The target is a YafQ family toxin from a type II toxin-antitoxin system of Enterococcus, and the binder is a nanobody.

Target sequence: MGKMVQVPTTQFKKDIKRLNKSGRYQLGKLKIAMDLIAANEPLPAKYVNHKLVGYENRWDCHIEGDWLLLYELDPTNDRVYWIRSGTHSDIFR

Starting binder, with both chains numbered sequentially from their first residue: EVQLQASGGGLVQAGGSLRLSCAASGSDFVTFAMAWYRQSPGKERELVAKSMKGGTSYADSVKGRFTISNDAAKNTVDLQMNSLKPEDTAVYYCNAVVMDFSGTTNLWQDVWGQGTQVTVSS

Computed backbone of the complex, before any changes:
């Protein structure tokens, strides 16, 4: 199966710009997780990847510490939507 | 699509200085890292200097003589090369790792500029 089309949301773009400006996040670690997800490859256990309750196909991946990646899969159209990235309080406040 | 434009190469006598400049352009992107590499004839391309979150790094052969600086607001990276030696003669390439939000290509891009020749005469 080929790689999924990666579709960032407007808020994900804002999150990335915030994370990049802060200087505390090695965005290369985020890229590793995003590449695995888009290639439809299993995530290593350290990412604690899990499906969110109340959503059809939305997932929470722990990049490291309190740094999360929130995404939604649409396998029918071979797409992944990048929803949010940041701390739990950034995403769920 | 994000593109890199490099400038500032040329011919200089040993002991002299040059400043290379590289600018990333595109419609909507974030630059994660920018770097300078060089390649001499018959040798593999080598990292010269890299600027990213967490700081800068330099090849041992240029440490103390070269300074990389970036302007994140302008998406530019410069390489100030002082005390140049004939051994620094090479084609210099800038490189950037970016996230491109334009939606026209892959979200992540590893982008390379055109090489610029630096020649240091003895």
């Amino acid at each position: 199966m080929g790689k999924m089309v990666q579709v960032p949301t407007t808020q994900f773009k804002k999150d990335i710009k915030r994370l990049n400006k802060s200087g505390r996040y090695q965005l290369g670690k985020l890229k590793i997780a995003m590449d695995l997800i888009a290639a439809n490859e299993p995530l290593p256990a350290k990412y604690v990847n899990h499906k969110l309750v109340g959503y059809e196909n939305r997932w929470d991946c722990h990049i490291e510490g309190d740094w999360l990646l929130l995404y939604e899969l649409d396998p029918t159209n071979d797409r992944v939507y990048w929803i949010r990235s940041g701390t739990h309080s950034d995403i769920f406040r | 699509e994000v593109q890199l434009q490099a400038s500032g190469g040329g011919l200089v006598q040993a002991g002299g200085s040059l400043r290379l400049s590289c600018a990333a352009s595109g419609s909507d992107f974030v630059t994660f890292a920018m770097a300078w590499y060089r390649q001499s004839p018959g040798k593999e391309r080598e990292l010269v200097a890299k600027s990213m979150k967490g700081g800068t790094s330099y090849a041992d052969s240029v440490k103390g003589r070269f300074t990389i600086s970036n302007d994140a607001a302008k998406n530019t990276v410069d390489l100030q090369m002082n005390s140049l030696k004939p051994e620094d003669t090479a084609v210099y390439y800038c490189n950037a790792v970016v996230m491109d939000f334009s939606g026209t290509t892959n979200l992540w891009q590893d982008v390379w500029g055109q090489g610029t020749q630096v020649t240091v005469s003895s």

Every structure and every binding effect below is computed, not measured, and would need experiments to confirm it.

How does combining V30A, T31F and F32N in CDR1 with L107A in CDR3 change affinity for the target?

Prediction: Probably lowers it, by a wide margin, so the starting design remains the running best. In that design, V30 rests on the target's K17 and N20, F32 on I16 and L27, and L107 on Q6 and P8, while the backbone of T31 hydrogen-bonds to N20. With all four mutations the model finds no placement it can trust, so the new contacts are unknown. One likely factor is lost nonpolar surface: two side chains shrink to alanine, and polar asparagine replaces an aromatic ring. The mutations cannot be judged separately.

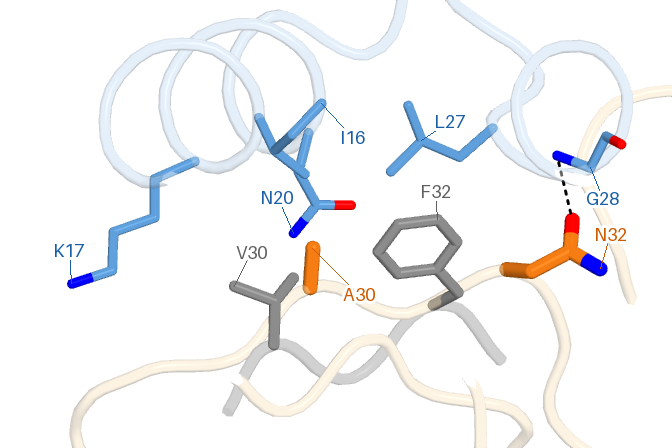
V30A and F32N in close-up, with the old side chains in gray, the new ones in orange and the target's I16, K17, N20, L27 and G28 in blue. Dashes in these pictures mark polar contacts in a single prediction; the text follows the consensus of the predictions, so the two can differ.

Summarise the binding consequence of the W108->Y variant, a single CDR3 mutation, for the target.

Prediction: Reduced binding, so W108 stays. The tryptophan lies against the target's K31 and M34; the tyrosine keeps K31 but loses M34. D28, elsewhere on the binder, also loses its packing on K13. A plausible reason is that tyrosine's polar hydroxyl suits the nonpolar side chain of M34 less well.

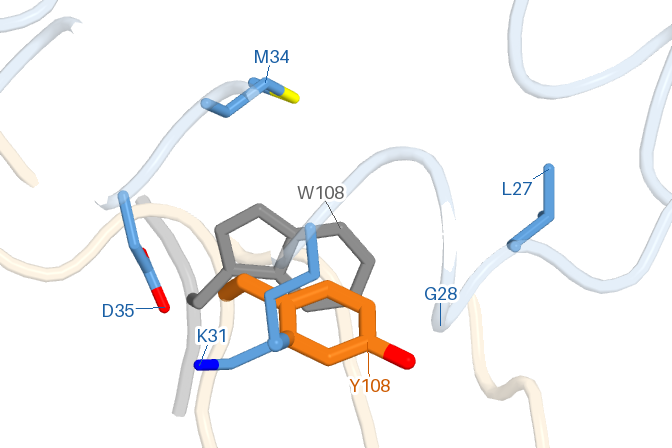
W108->Y in close-up, with the target's L27, G28, K31, M34 and D35.

I am working through a panel of designs and would really appreciate your view: does joining V30L and F32D in CDR1 to K53R in CDR2 and M99Q in CDR3 make the binder stick better to the target?

Prediction: No, it makes binding much worse, and the running best is unchanged. Before the change, F32 packs on the target's I16 and L27, M99 on I16 and M34, and V30 on K17 and N20. K53 uses its side chain to hydrogen-bond to the backbone of N20. The model cannot place the mutated candidate reliably. F32D probably hurts, since it offers a negative charge to nonpolar I16 and L27, but the shares of the four mutations are not separable.

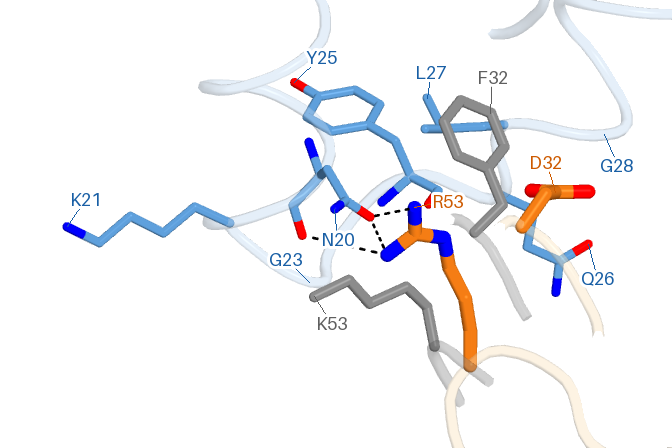
K53R and F32D in close-up, with the target's N20, K21, G23, Y25, Q26, L27 and G28.

Can you tell me whether D28S, T31I and F32I in CDR1, together with L107F in CDR3, improve or worsen binding to the target?

Prediction: They worsen it, and none is kept. D28 forms salt bridges with the target's K13 and K17; S28 only grazes K13. I31 keeps the backbone hydrogen bond to N20, while I32 holds L27 but not I16. F107 actually gains neighbours, adding F12, M34 and W82 to Q6 and P8. The loss of D28's negative charge beside two lysines is a reasonable suspect, though the group hides which mutation matters most.

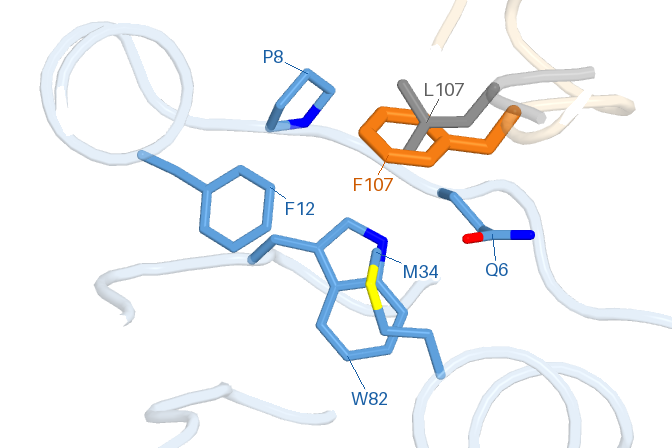
L107->F in close-up, with the target's Q6, P8, F12, M34 and W82.

Is the F32->L variant, changed only in CDR1, a weaker or stronger partner for the target?

Prediction: Stronger, it appears. This mutation is carried forward, and the F32L design becomes the running best. F32 packs on the target's I16 and L27; L32 keeps L27 and exchanges I16 for G28. Some contacts elsewhere vanish, including D28 on K13, V30 on K17 and M99 on M34. Leucine is still nonpolar, which suits L27, but the contacts do not explain why it should beat phenylalanine.

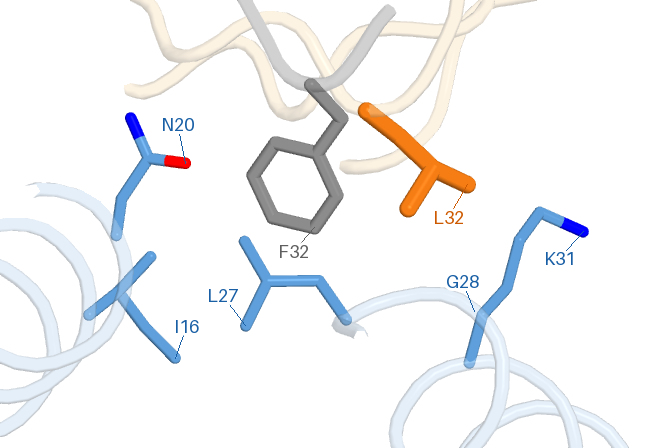
F32->L in close-up, with the target's I16, N20, L27, G28 and K31.

How does W108->F, made in CDR3 of the new running best, change affinity for the target?

Prediction: Probably leaves it about unchanged, so W108 is retained. F108 still packs on the target's K31 and M34, and it also reaches Q6. Small shifts elsewhere go both ways: F101 gains K17, while L32 loses G28. Phenylalanine is smaller than tryptophan but remains aromatic and nonpolar, which may be enough at this spot.

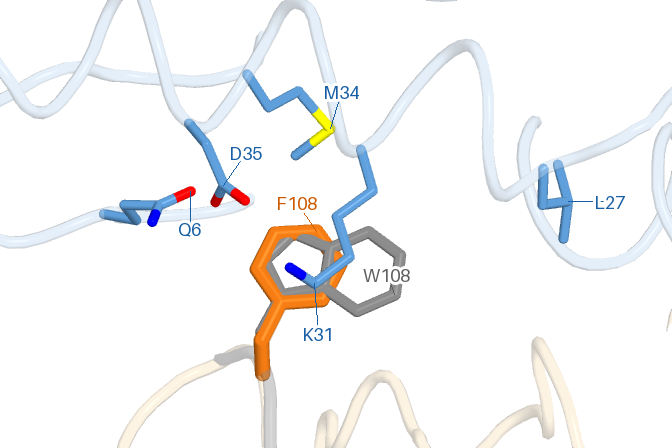
W108->F in close-up, with the target's Q6, L27, K31, M34 and D35.

Summarise the binding consequence of the K53->P variant, a lone CDR2 mutation, for the target.

Prediction: Reduced binding, so K53 stays. The lysine side chain hydrogen-bonds to the target's N20, including its backbone, and packs on G23. P53 merely packs on N20. The likely cost is those hydrogen bonds, because proline's side chain has no polar group to form them. New contacts from V30 to K17 and from M99 to M34 do not appear to make up for it.

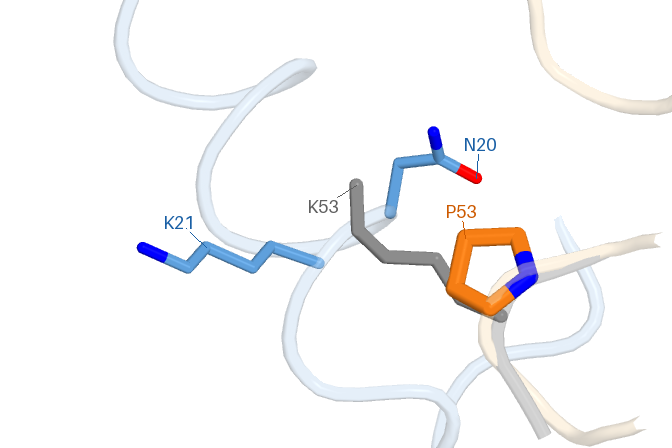
K53->P in close-up, the old binder laid onto the new pose, with the target's N20 and K21.

I am working through a panel of designs and would really appreciate your view: does G103->S in CDR3 make the binder stick better to the target?

Prediction: No, binding stays roughly where it was, and G103 is kept. Neither the glycine nor the serine has a steady contact with the target, which fits the flat result. F101 gains packing on the target's K17 and V30 loses it on N20, with no evident net effect.

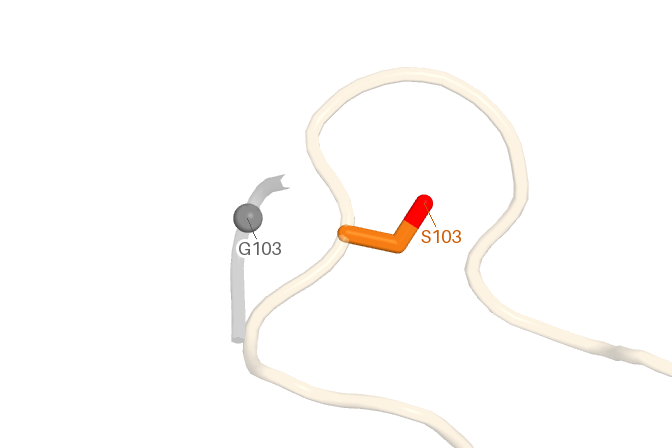
G103->S in close-up, with no target residue close enough to be drawn.

Can you tell me whether the set D28E and V30P in CDR1, K53F in CDR2 and F101E in CDR3 improves or worsens binding to the target?

Prediction: Worsens it, severely, and the running best stands. There, D28 forms a salt bridge with the target's K17, V30 packs on I16 and N20, K53 hydrogen-bonds to N20, and F101 sits on P8, K13 and I16. The mutated set has no dependable modelled pose. F101E may contribute by putting a charge where an aromatic ring meets nonpolar P8 and I16, but no single mutation can be blamed.

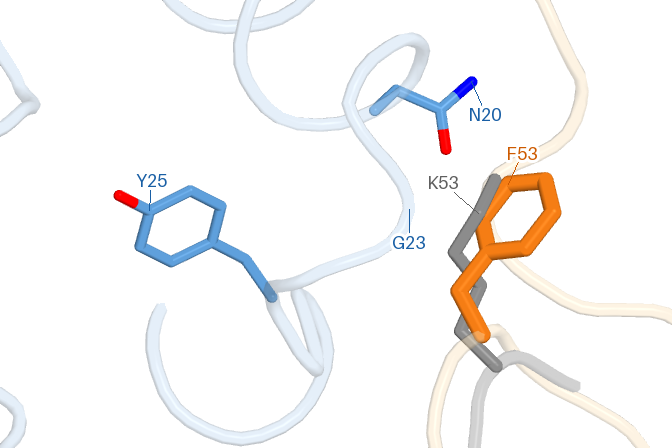
K53->F in close-up, with the target's N20, G23 and Y25.

Is the variant carrying D28W and V30L in CDR1 with F101L and W108T in CDR3 a weaker or stronger partner for the target?

Prediction: Much weaker, it appears, and nothing is carried forward. The running best has D28 paired by charge with the target's K17, F101 on P8, K13 and I16, and W108 on K31 and M34. Again the model gives no trustworthy placement. Both aromatic residues in CDR3 are lost at once, and D28W also removes a negative charge facing a lysine; either could matter, and the group does not say which.

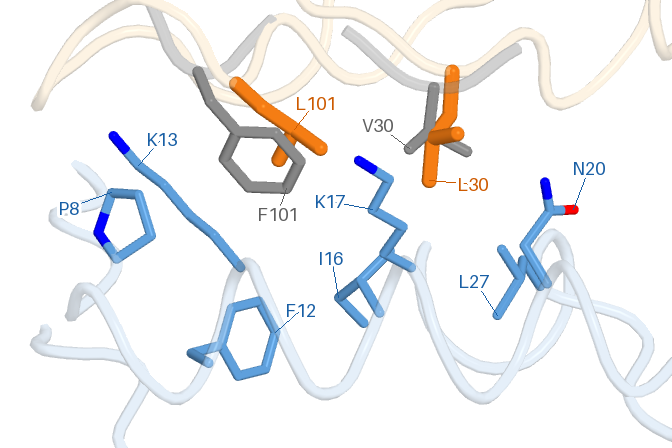
F101L and V30L in close-up, with the target's P8, F12, K13, I16, K17, N20 and L27.

How does the combination of V30I and L32F in CDR1 with L107P and W108F in CDR3 change affinity for the target?

Prediction: Probably lowers it, by a large amount, so the running best holds. Yet the contacts look well preserved. I30 packs on the target's I16, K17 and N20, F32 on I16 and L27, P107 on Q6 and P8, and F108 on K31 and M34. F101 does lose P8. W108F alone looked neutral, and L32F undoes a favorable mutation, but the size of this drop is not explained by the contacts.

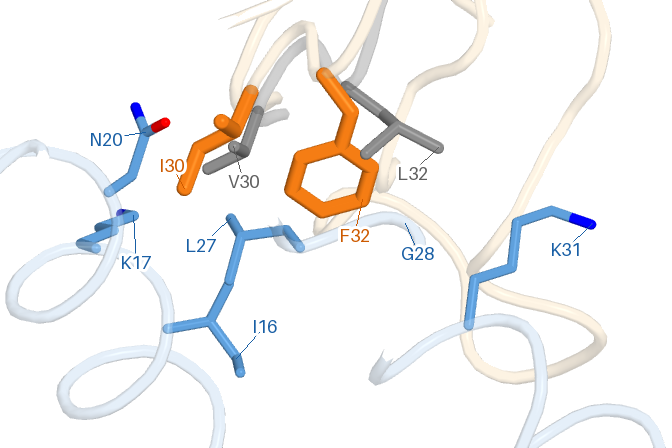
V30I and L32F in close-up, with the target's I16, K17, N20, L27, G28 and K31.

Summarise the binding consequence of the W108->R variant, again a single change in CDR3, for the target.

Prediction: Strongly reduced binding, and W108 remains. The tryptophan packs on the target's K31 and M34. R108 loses M34 and forms a salt bridge with D35, but it also brings its positive charge close to K31. That repulsion, along with the loss of a nonpolar partner for M34, probably outweighs the new salt bridge.

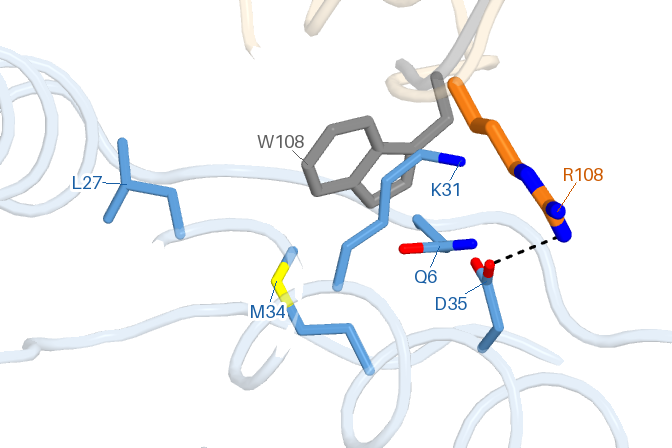
W108->R in close-up, with the target's Q6, L27, K31, M34 and D35.

I am working through a panel of designs and would really appreciate your view: does G54Q in CDR2 with V97E, F101E and W108D in CDR3 make the binder stick better to the target?

Prediction: No, it makes binding far worse, and the running best is untouched. V97 packs on the target's K31, F101 on P8, K13 and I16, and W108 on K31 and M34, while G54 only brushes Q26. No reliable pose emerges for the mutant. Acidic side chains might seem to suit the nearby lysines, but they also replace nonpolar groups that meet P8, I16 and M34, which may be the greater cost. The four effects remain entangled.

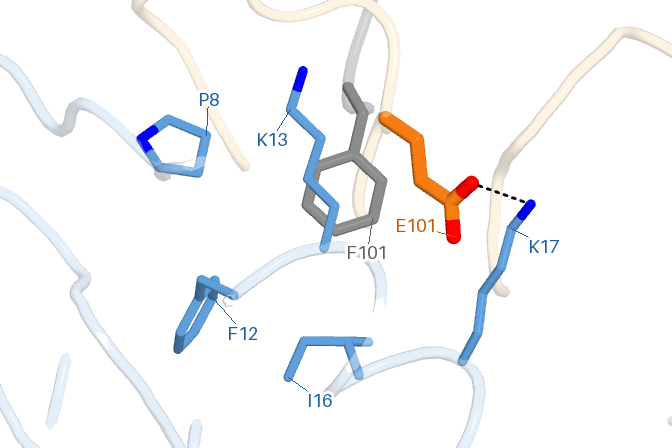
F101->E in close-up, with the target's P8, F12, K13, I16 and K17.

Can you tell me whether T31V in CDR1, K53P in CDR2, and V97W and W108F in CDR3, taken together, improve or worsen binding to the target?

Prediction: They improve it. All four are carried forward, giving a new running best. W97 packs on the target's L27 and G28, where V97 had touched K31. The backbone at V31 hydrogen-bonds to N20, P53 packs on N20, and F108 keeps K31 and M34. On the previous running best, K53P alone looked harmful and W108F alone neutral, so the gain probably depends on T31V, V97W or the combination. W97's broad nonpolar surface beside L27 is a plausible contributor, not an isolated one.

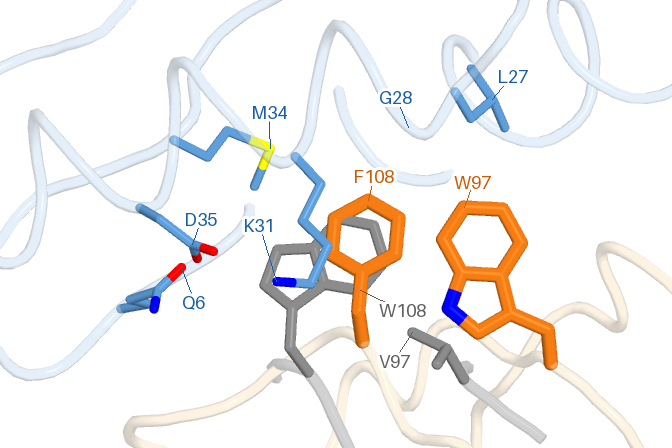
W108F and V97W in close-up, with the target's Q6, L27, G28, K31, M34 and D35.

Is the variant with L32F in CDR1, P53R in CDR2, and W97L and S102G in CDR3 a weaker or stronger partner for the target?

Prediction: Far weaker, it appears, so all four are dropped. The whole pose shifts. L97 touches the target's K31 instead of L27 and G28, R53 makes only glancing contact around N20, and F32 keeps L27 but loses N20. Backbone hydrogen bonds from V31 to N20 and from T104 to Q6 disappear as well. Leucine's smaller side chain may be a poor substitute for W97, though the shared shift prevents a clear assignment. Residue 102 has no steady contact before or after.

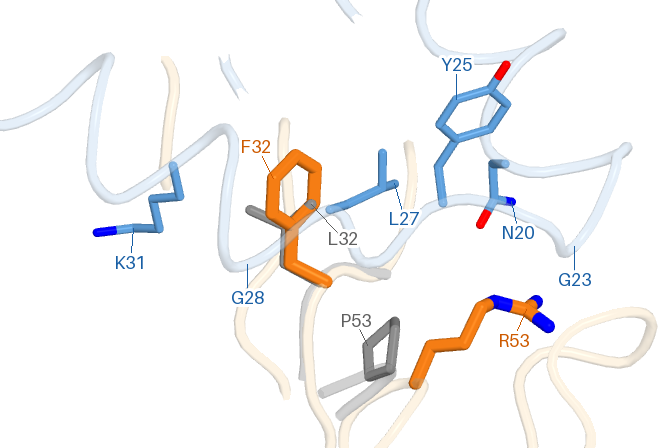
P53R and L32F in close-up, the old binder laid onto the new pose, with the target's N20, G23, Y25, L27, G28 and K31.

How does pairing D28E in CDR1 with W97T, T105S and L107M in CDR3 change affinity for the target?

Prediction: Probably lowers it, and the running best is kept. Three of the positions hold their contacts: E28 retains the packing and salt bridge with the target's K13, S105 the backbone hydrogen bond to Q6, and M107 the packing on Q6 and P8, with W82 added. T97 is the exception, losing L27 and G28 entirely. Replacing a large aromatic with a small polar residue is the likeliest cause, but the mutations were not tested apart.

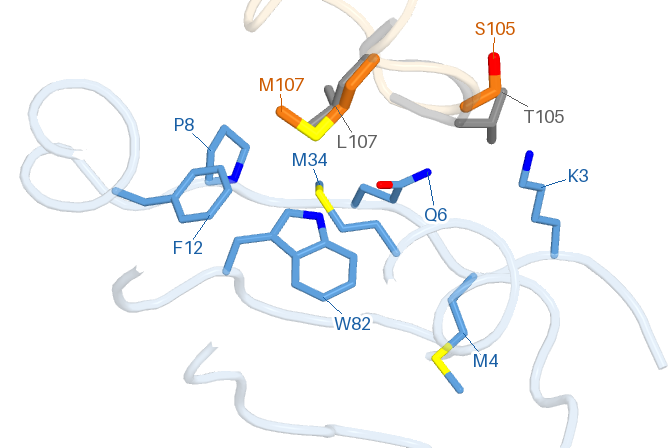
L107M and T105S in close-up, with the target's K3, M4, Q6, P8, F12, M34 and W82.

Summarise the binding consequence of the F101->Q variant, a single CDR3 mutation, for the target.

Prediction: Greatly reduced binding, so F101 stays. The phenylalanine packs on the target's P8, K13 and I16; Q101 keeps P8 and K13 but loses I16. Other contacts go too, among them the backbone hydrogen bond from V31 to N20 and the packing of M99 on F12. Polar glutamine is probably a poor match for this largely nonpolar pocket of contacts.

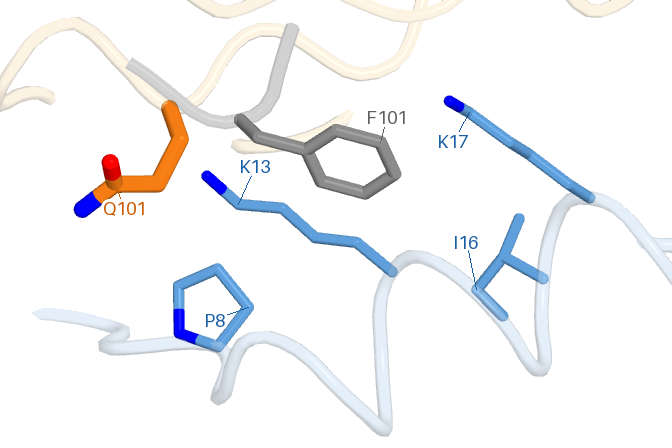
F101->Q in close-up, with the target's P8, K13, I16 and K17.

The overall best is therefore the design carrying T31V, F32L, K53P, V97W and W108F, predicted to bind far better than the starting binder: EVQLQASGGGLVQAGGSLRLSCAASGSDFVVLAMAWYRQSPGKERELVAKSMPGGTSYADSVKGRFTISNDAAKNTVDLQMNSLKPEDTAVYYCNAWVMDFSGTTNLFQDVWGQGTQVTVSS

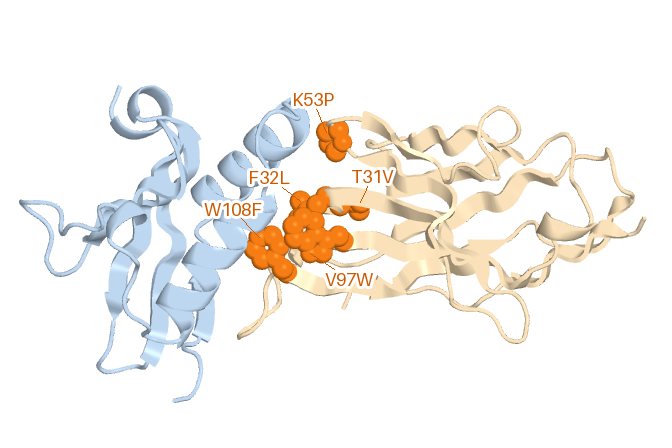
The whole final complex, with the target in pale blue, the binder in pale orange and the side chains that differ from the start as orange spheres.

What does this target want from a binder? The predictions favor a mostly nonpolar CDR3 surface, backed by one acidic residue and several backbone hydrogen bonds.

The clearest lessons come from single mutations. Position 101 should stay phenylalanine, against the target's P8, K13 and I16: glutamine is predicted to cost a great deal, and the groups containing glutamate or leucine there also fail. Position 108 needs a nonpolar aromatic against K31 and M34. Tryptophan and phenylalanine look equivalent, tyrosine is worse, and arginine, which crowds K31 with like charge, is much worse. At position 32, leucine is favored over phenylalanine beside L27.

Other lessons are less certain. Tryptophan at 97, on L27 and G28, belongs to the best design, and both groups that replace it do worse, but it was never tested alone. An acidic residue at 28 suits K13 and K17; glutamate preserves the salt bridge with K13, while serine loses the charge. V30, M99 and L107 supply nonpolar contacts, and every group that alters them is predicted to do worse, without proving that any one is essential. M99 meets F12, I16 and M34, and L107 meets Q6 and P8.

Position 53 depends on context: lysine beats proline in one background, yet proline is part of the best design. At 31, 104 and 105 the binder's backbone makes the hydrogen bonds, to N20 and Q6, so the pose matters there as well as the side chain. What to avoid, above all, is placing polar or charged side chains where F101 and the aromatic at 108 meet the target's nonpolar residues.